# Mutations in an antibody Fv against the co-chaperonin GroES

The target is the bacterial co-chaperonin GroES.

Target sequence: MSQIKPLSDYVLIEPMDSQTTTPSGIVIPDTAKEKPQQGRVIAAGPGKTEDGKTTPLQVAVGQVVMYKKWGGTEVRQEGKDYLLVKEEDILAIVEE

Starting Fv, numbered sequentially along each chain: VH: EVQLVQSGAEVKKPGSSVKVSCKASGGIFSDYDWSWVRQAPGQGLEWMGAIDPLEDITNYAQKFQGRVTITADESTSTAYMELSSLRSEDTAVYYCARMNPSGTAALYWGQGTLVTVSS VL: NFMLTQPHSVSESPGKTVTISCTRSSGLISWNEVQWYQQRPGSAPTTVIYENSKRFSGVPDRFSGSIDSSSNSASLTISGLKTEDEADYYCQSTTYSNSRIIFGGGTKLTVL

Co-folded model of the target and the binder:
């Protein structure tokens, strides 16, 4: 995998919620709109620099995060899509 | 019964703006994403963007970023698409669509609104 | 983003079966669900197949959708062709995480 190194407060995410169907191919019945997507942090920028000070990110490589619907920019690496997301669009860390 | 009724045809001059409406009936308006799709004469379908009225967020195709504004009015169950700085190549039929719960498939379509931009 | 490539036109006789292909240029067809839309001349599109293989309300069971990972494509199959099936057909998918909508170029089906 080529190394993408996010700048500033960007985080590179490998999306994990890639299915809207069960393993059998049956679509889960209608409810409210689907929850925010999740993904694993693959790389993280150094943090946002303001007035000569860099604020480190609150997320780290290896963590699973939830991020805003329609947030981020898709990045293609070797036929696989990743997502480059600003920290402000990350809603929560999901782990344990 | 789900119905999407769009505003009538418009004739515009280059450099102006157009705002097309899409009034929805059947279901709770904020439960769905709403997309706008256009089709130039003799051409295919082109996605312009979508709105999620519940989260109050929009998603625009890169081609239209900066020229398109999609809004919604929950009290009237109406979605709007405004396209600014019109050019002759913006002549097209503009469709609204109600999306499935995941926001990936258009399930119901409006009748279309012809916008003609005279050169 | 990726492209969805469809044949420009296909033709077949009434009563026969036609398959319209939709090939994804990059990434896997299986990553994102595929929809199919029908557009008769002068009319708005209507939804035929959504979520790969689900028929939309009112769509005859002679319409079916499928995914083929080996060719990285989706297919719309119409059996028992009728003259009213003569229309343009568009496939559609989404980008992985930010749900941008991508349409294929469309296929004109002629029933001779």
């Amino acid at each position: 995998m080529s190394q993408i190194k996010p700048l500033s407060d960007y985080v590179l995410i490998e999306p994990m919620d890639s299915q809207t169907t069960t393993p059998s191919g049956i679509v889960i019945p209608d409810t409210a709109k689907e929850k925010p997507q999740q993904g694993r942090v693959i790389a993280a920028g150094p943090g946002k620099t303001e007035d000569g000070k860099t604020t480190p990110l609150q997320v780290a490589v290896g963590q699973v995060v939830m991020y805003k619907k329609w947030g981020g920019t898709e990045v293609r690496q070797e036929g696989k899509d990743y997502l480059l997301v600003k920290e402000e669009d990350i809603l929560a860390i999901v782990e344990e | 019964e789900v119905q999407l009724v769009q505003s009538g045809a418009e004739v515009k001059k280059p450099g102006s703006s157009v705002k097309v409406s899409c009034k929805a009936s059947g279901g709770i308006f904020s439960d769905y994403d709403w997309s706008w799709v256009r089709q130039a004469p003799g051409q295919g379908l082109e996605w312009m963007g979508a709105i999620d009225p519940l989260e109050d967020i929009t998603n625009y195709a890169q081609k239209f970023q900066g020229r398109v504004t999609i809004t919604a009015d929950e009290s009237t169950s109406t979605a709007y698409m405004e396209l600014s700085s019109l050019r002759s190549e913006d002549t097209a039929v503009y469709y609204c669509a109600r999306m499935n719960p995941s926001g990936t498939a258009a399930l119901y379509w409006g009748q279309g609104t012809l916008v003609t931009v005279s050169s | 983003n990726f492209m969805l490539t469809q044949p420009h036109s296909v033709s077949e006789s009434p009563g026969k079966t036609v398959t319209i292909s939709c090939t994804r240029s990059s990434g896997l067809i299986s990553w994102n669900e595929v929809q199919w839309y029908q557009q008769r001349p002068g009319s708005a599109p209507t939804t035929v197949i959504y979520e790969n293989s689900k028929r939309f309300s009112g769509v005859p069971d002679r319409f079916s959708g499928s995914i083929d990972s080996s060719s990285n494509s989706a297919s719309l199959t119409i059996s028992g062709l009728k003259t009213e099936d003569e229309a343009d057909y568009y496939c559609q998918s989404t980008t992985y995480s930010n749900s941008r909508i991508i349409f294929g170029g469309g296929t004109k089906l002629t029933v001779l």

All structures and effects on binding described here are computed predictions, and none has been tested by experiment.

## Light Tyr96Val + Ser97Thr

For light Tyr96Val + Ser97Thr, the prediction in short is no change in binding. In CDR-L3, valine rests against target Pro15 and Asp81 as tyrosine does, but lacks its backbone hydrogen bond to target Glu74. Threonine, like serine, hydrogen-bonds to Glu74 and lies against target Leu83. The parent sequence, meaning the best design so far, remains the starting Fv.

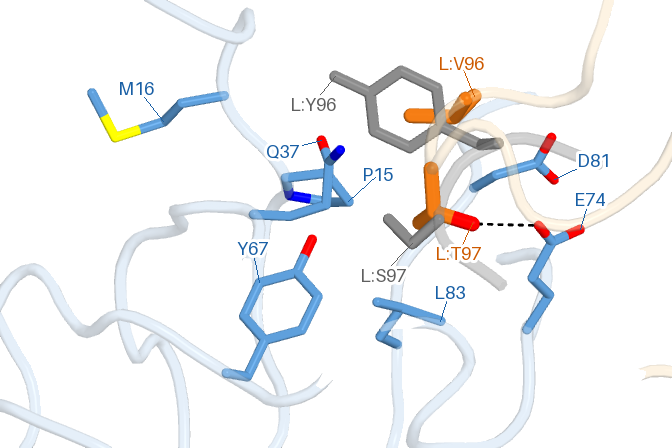
Light Tyr96Val + Ser97Thr near target Pro15, Glu74, Asp81 and Leu83, with old side chains gray, new ones orange and target residues blue. Only one of the repeated predictions is pictured each time, with dashes for its possible hydrogen bonds; the text goes by what most predictions agree on, which may be fewer bonds.

## Heavy Ser30Thr

Heavy Ser30Thr modifies CDR-H1, and predicted affinity holds steady. Serine makes a backbone hydrogen bond with target Lys33, whereas threonine only grazes that residue. Elsewhere, light Ser97 gains a hydrogen bond to target Glu74 and light Arg24 no longer sits near the like-charged target Arg76, which may offset the loss. The mutation is not kept.

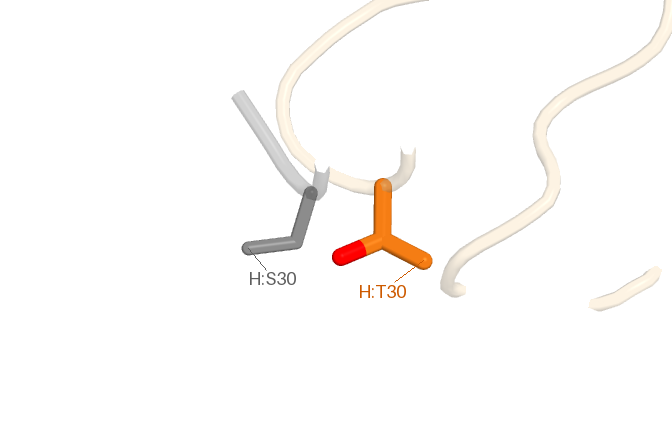
Heavy Ser30Thr, with no target residue near enough to be drawn.

## Heavy Ile51Met

Heavy Ile51Met, within CDR-H2, has a neutral influence on modeled binding. Both hydrophobic side chains make only marginal contact with target Trp70, suggesting that this position contributes little directly. Light Ser97 again gains a hydrogen bond to target Glu74, but the parent sequence stays as it is.

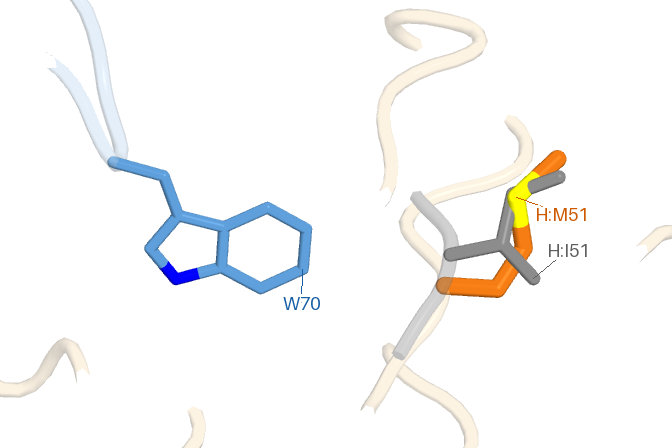
Heavy Ile51Met beside target Trp70.

## Light Gly27Asp

The light Gly27Asp substitution is neutral with respect to predicted affinity. The CDR-L1 glycine scarcely reaches target Arg76 and Gly79. Aspartate forms a salt bridge with Arg76 but also approaches the negative target Asp81, so attraction and repulsion may cancel. The pose shifts as well, and light Trp31 loses its contact with target Gly79. Glycine is retained.

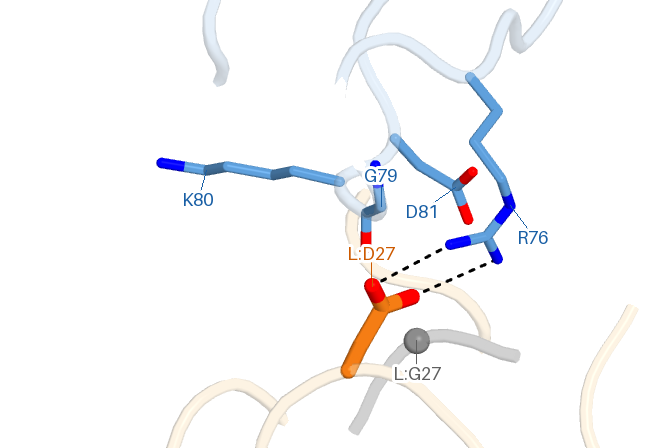
Light Gly27Asp with target Arg76, Gly79, Lys80 and Asp81.

## Light Glu33Lys + Tyr96Val

Light Glu33Lys + Tyr96Val merits attention because it is predicted to improve binding. Light position 33, in CDR-L1, has no persistent target contact as either glutamate or lysine. Light Val96 preserves the tyrosine's contacts with target Pro15 and Asp81 and its backbone hydrogen bond to target Glu74, and now also packs against Glu74. The close approach of light Arg24 to target Arg76 disappears.

A compact side chain evidently fits here, but valine also appears in the neutral first variant, and neither mutation is tested alone, so the gain belongs to the pair. Both enter the parent sequence.

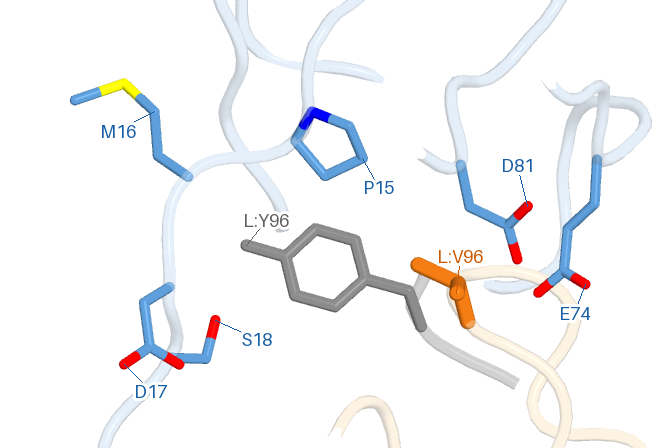
Light Tyr96Val among target residues including Pro15, Glu74 and Asp81.

## Light Asn98Lys

In the modeled complex, light Asn98Lys is an affinity-neutral change. The CDR-L3 asparagine only brushes target Trp70, while lysine forms a salt bridge with target Glu34. Heavy Ser102 loses its own contact with Glu34, and light Ser97 gains packing against target Glu74. One contact with Glu34 may simply be traded for another, and the parent sequence is unchanged.

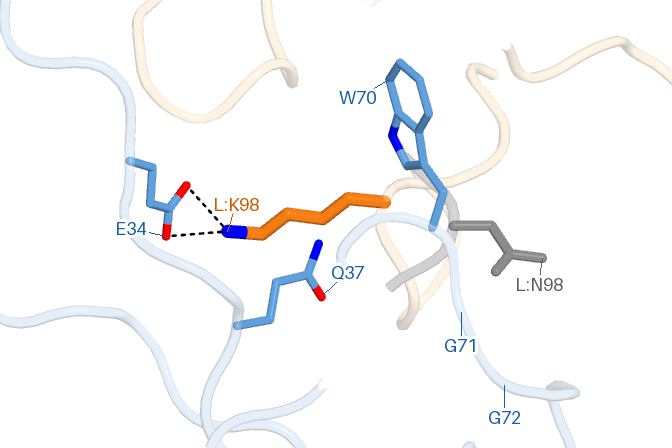
Light Asn98Lys with target residues including Glu34, Gln37 and Trp70.

## Light Asn98Gly

For light Asn98Gly, the likely result is no change in binding. Glycine touches target Trp70 as lightly as asparagine does, which suggests that the amide adds little. Elsewhere, heavy Tyr32 gains a backbone hydrogen bond to target Lys33, and light Arg24 pairs with target Asp81 while also nearing the like-charged target Arg76. The variant is set aside.

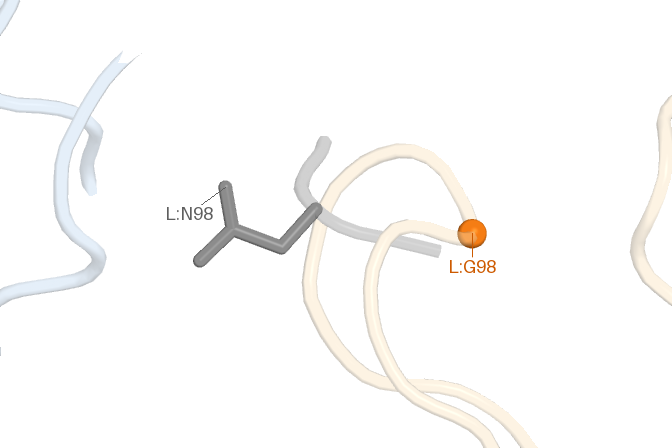
Light Asn98Gly with the old binder superimposed on the new pose and no target residue close enough to draw.

## Light Trp31Gln

Light Trp31Gln alters CDR-L1, and predicted affinity rises. Tryptophan lies against target Gly79 and Lys80, whereas glutamine packs against Lys80 and Asp81 and hydrogen-bonds to the Asp81 backbone. A flexible amide probably suits this polar surface better than a bulky indole. Heavy Pro101 also gains contact with target Lys33, and light Val96 with target Leu83, while heavy Ser102 loses its packing against target Glu34. The mutation is carried forward.

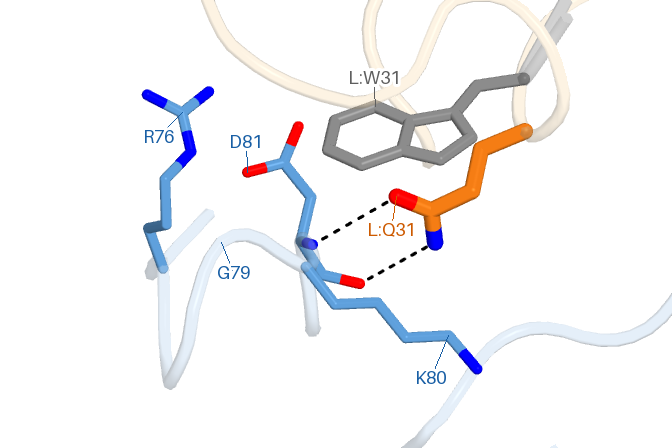
Light Trp31Gln beside target Arg76, Gly79, Lys80 and Asp81.

## Heavy Ala50Trp

Heavy Ala50Trp, within CDR-H2, is predicted to strongly disfavor binding. Alanine sits directly against target Trp70. With tryptophan in its place the complex cannot be modeled reliably, so no new contacts can be described. A plausible inference is that a second indole does not fit where a methyl group meets the target's ring. Alanine stays.

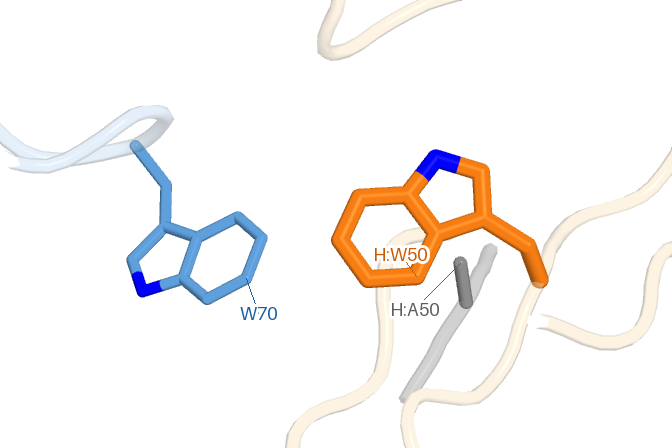
Heavy Ala50Trp with target Trp70.

## Heavy Asp52Asn + light Leu28Phe

The heavy Asp52Asn + light Leu28Phe substitutions reduce predicted affinity. In CDR-H2, Asp52 forms salt bridges with target Lys33 and Lys69. Asparagine keeps the packing against target Lys69 and Trp70 and hydrogen-bonds to target Glu34, but has no charge to sustain the bridges. Target Lys33 also loses its interactions with heavy Ser30, Asp33 and Pro101.

In CDR-L1, phenylalanine extends the leucine's contact with target Lys80 to Gly79, and light Arg24 approaches both target Arg76 and Asp81. Disruption around target Lys33 and Lys69 seems the likelier cause of the decline, although the mutations are not separated. Neither is kept.

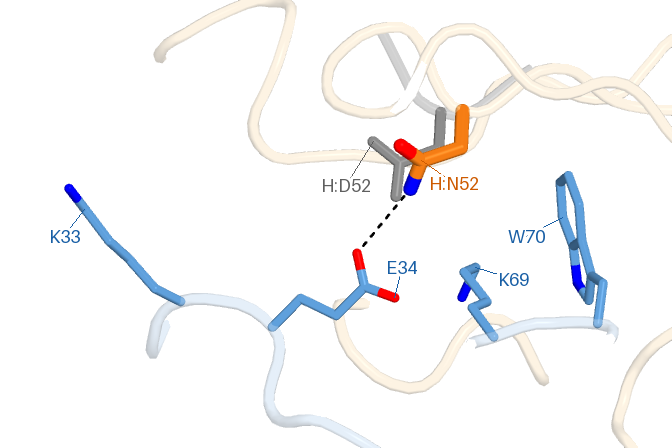
Heavy Asp52Asn with target Lys33, Glu34, Lys69 and Trp70.

## Heavy Asn59Tyr + Asn100His

Heavy Asn59Tyr + Asn100His merits attention because it is predicted to impair binding severely. Tyrosine in CDR-H2 still contacts target Trp70, as asparagine does, and position 100 in CDR-H3 has no lasting target contact in either form. However, heavy Ala50 loses its packing against Trp70, heavy Asp52 its packing against target Lys69, and heavy Ser30 its backbone hydrogen bond to target Lys33. The larger ring may displace Trp70, though an indirect effect of the histidine cannot be excluded. The parent sequence stands.

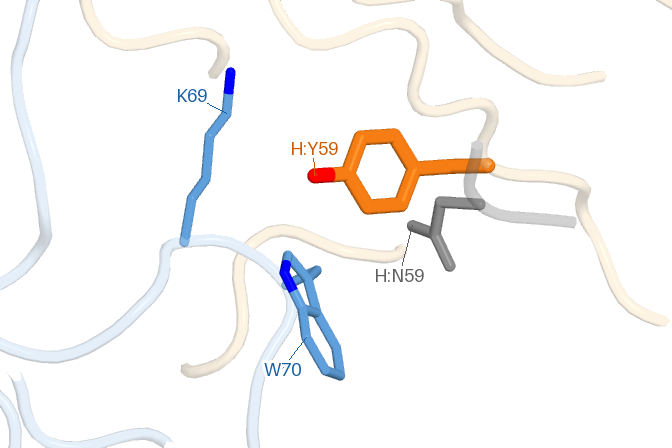
Heavy Asn59Tyr beside target Lys69 and Trp70.

## Heavy Asp31Glu + Tyr32Trp

For the modeled complex, heavy Asp31Glu + Tyr32Trp is an affinity-neutral variant. Both CDR-H1 positions skim target Lys33 before and after mutation. The tyrosine's faint contact with target Thr31 is lost, as is the packing of heavy Pro101 against Lys33. These peripheral positions appear to tolerate larger side chains of similar chemistry, and neither mutation is adopted.

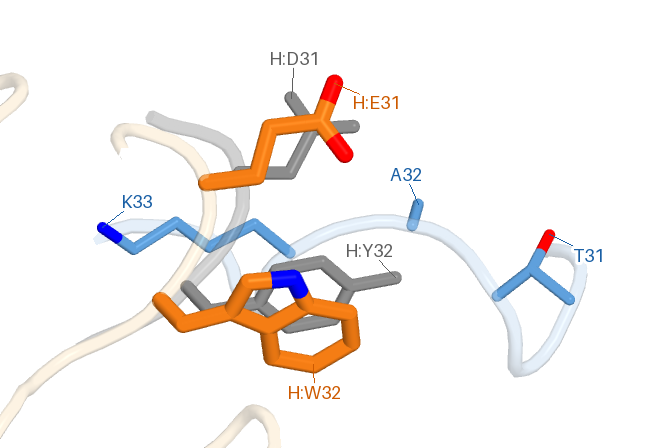
Heavy Asp31Glu + Tyr32Trp near target Thr31, Ala32 and Lys33.

## Heavy Ala50Tyr + Ile57Thr

For heavy Ala50Tyr + Ile57Thr, the expectation in brief is much worse binding. Tyrosine keeps the alanine's contact with target Trp70 and adds a hydrogen bond to it. Threonine, however, hardly reaches Trp70, whereas isoleucine packs against both it and target Lys69. Heavy Asp52 also stops packing against Lys69. Crowding at position 50 would agree with the Ala50Trp result, but the loss of hydrophobic surface at position 57 could matter as much. Both CDR-H2 mutations are discarded.

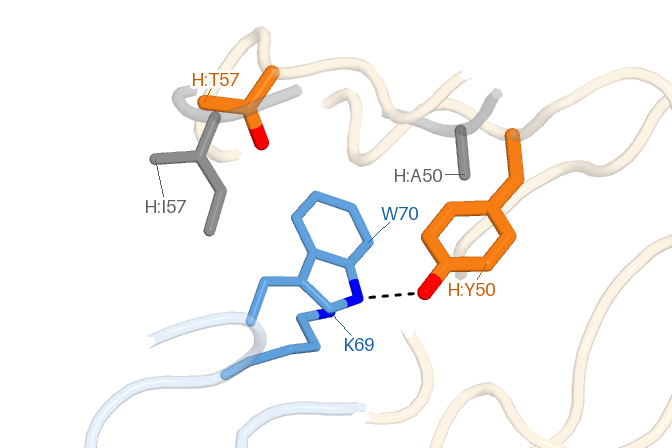
Heavy Ala50Tyr + Ile57Thr with target Lys69 and Trp70.

## Light Ser26Gly + Val96Thr

Light Ser26Gly + Val96Thr modifies CDR-L1 and CDR-L3, and computed affinity holds steady. Serine and glycine alike make only slight contact with target Arg76 in this comparison. Threonine preserves the valine's contacts with target Pro15, Glu74 and Asp81, loses Leu83, and adds a hydrogen bond to Glu74. Light Thr95 and Ser97 give up hydrogen bonds to that glutamate, while light Asn1 gains a backbone hydrogen bond to Arg76. Bonding seems to be redistributed without net benefit, and the pair is not retained.

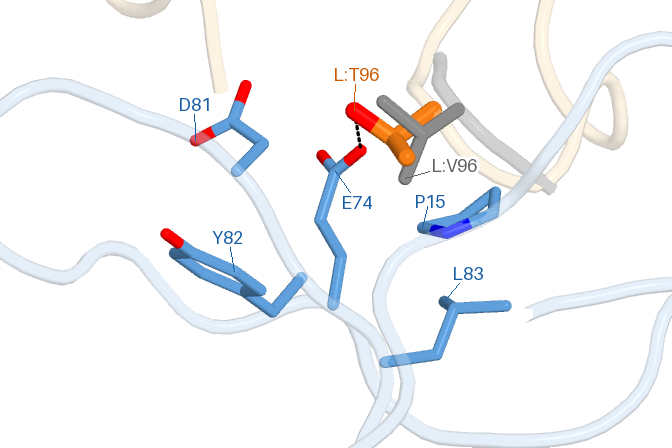
Light Val96Thr among target Pro15, Glu74, Asp81, Tyr82 and Leu83.

## Heavy Ser102Lys

Heavy Ser102Lys, within CDR-H3, has a neutral influence on predicted binding. Serine lies just within reach of target Glu34, and the longer lysine packs against it. No salt bridge forms despite the opposite charges, which may explain why the added contact brings no advantage. The parent sequence keeps serine.

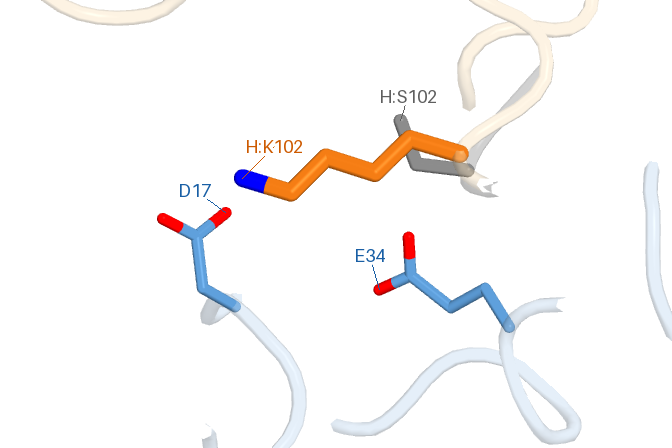
Heavy Ser102Lys with target Asp17 and Glu34.

## Light Asn98Lys in the Gln31 background

The light Asn98Lys substitution, now in a parent sequence carrying light Gln31, enhances predicted affinity. Asparagine and lysine both make a backbone hydrogen bond with target Trp70, and the only other difference is that heavy Pro101 loses contact with target Thr31. These contacts do not account for the gain. Because the same mutation is neutral alongside light Trp31, its effect may depend on the surrounding sequence. Here it is carried forward.

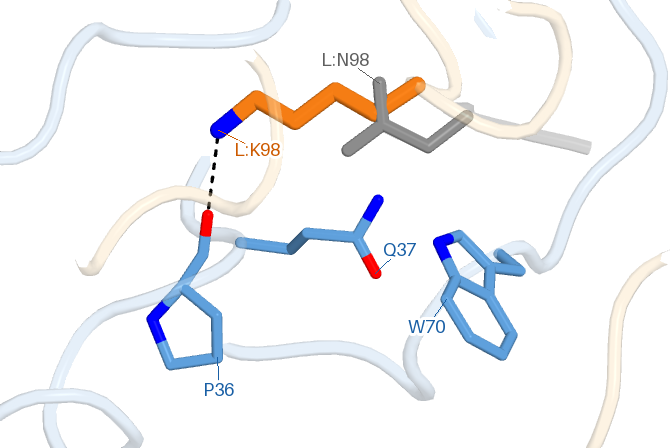
Light Asn98Lys near target Pro36, Gln37 and Trp70.

## Heavy Asp31Gly

Heavy Asp31Gly merits attention because it removes a charge without moving predicted binding. Aspartate only grazes target Lys33, and glycine is similarly loose against target Thr31, Ala32 and Lys33. Together with the earlier glutamate variant, this suggests that the interface depends little on this CDR-H1 side chain. The mutation is not kept.

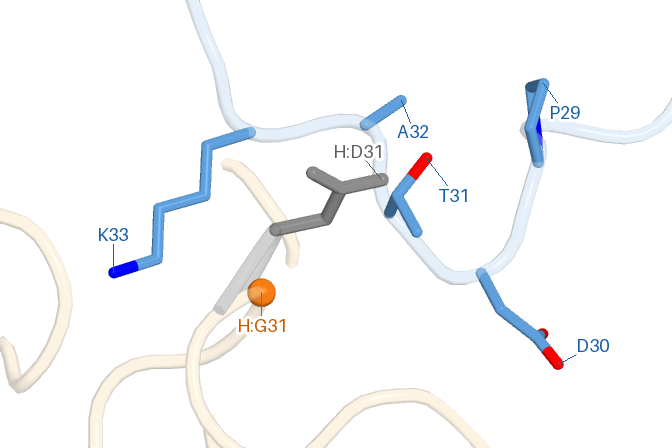
Heavy Asp31Gly alongside target residues Pro29 to Lys33.

## Heavy Pro101Ser + light Ser99Thr

In the computed complex, heavy Pro101Ser + light Ser99Thr is an affinity-neutral change. The CDR-H3 proline rests on target Ala32. Serine packs against target Ala32 and Lys33 and hydrogen-bonds to the backbone of target Asp30, Ala32 and Glu34. In CDR-L3, threonine contacts target Trp70 as serine does, but light Lys98 loses its backbone hydrogen bond there. The new bonds may only repay that loss and the costs of displacing water and ordering a more flexible loop. Neither mutation is adopted.

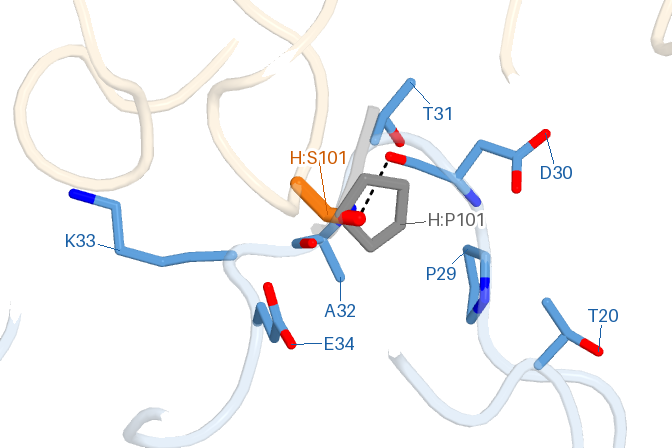
Heavy Pro101Ser with target residues including Asp30, Ala32, Lys33 and Glu34.

## Light Trp31Gln + Glu33Lys + Tyr96Val + Asn98Lys

The best design of the series combines these four light-chain mutations with an unchanged heavy chain. It is predicted to bind far better than the starting Fv, and its interface is modeled with confidence.

Final sequence: VH: EVQLVQSGAEVKKPGSSVKVSCKASGGIFSDYDWSWVRQAPGQGLEWMGAIDPLEDITNYAQKFQGRVTITADESTSTAYMELSSLRSEDTAVYYCARMNPSGTAALYWGQGTLVTVSS VL: NFMLTQPHSVSESPGKTVTISCTRSSGLISQNKVQWYQQRPGSAPTTVIYENSKRFSGVPDRFSGSIDSSSNSASLTISGLKTEDEADYYCQSTTVSKSRIIFGGGTKLTVL

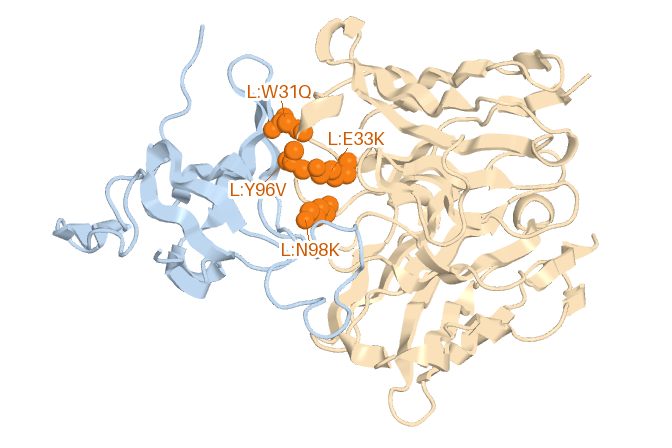
The whole final complex, with the target pale blue, the binder pale orange and the side chains that differ from the start as orange spheres.

On the heavy chain, the predictions favor a close fit around target Trp70, provided by a small Ala50, a hydrophobic Ile57 and a modestly sized Asn59. They also favor acidic side chains at heavy positions 33 and 52 to pair with target Lys33 and Lys69, supported by a backbone hydrogen bond from heavy Ser30.

On the light chain, the favored design meets the target's strands with compact or polar residues. Thr95 and Ser97 hydrogen-bond to target Glu74, Val96 fits against target Pro15, Glu74, Asp81 and Leu83, and Gln31 offers an amide to the backbone of target Asp81. Light Lys33 and Lys98 also belong to this design, although the first is assessed only together with Val96 and the second helps only in the Gln31 background.

The predictions disfavor variants that put aromatic bulk at heavy position 50 or 59, shorten heavy Ile57 or neutralize heavy Asp52, though only Ala50Trp is tested alone. Extra peripheral salt bridges and hydrogen bonds often bring no expected gain, so the models give priority to preserving the fit around target Trp70 and the charge pairing with target Lys33 and Lys69.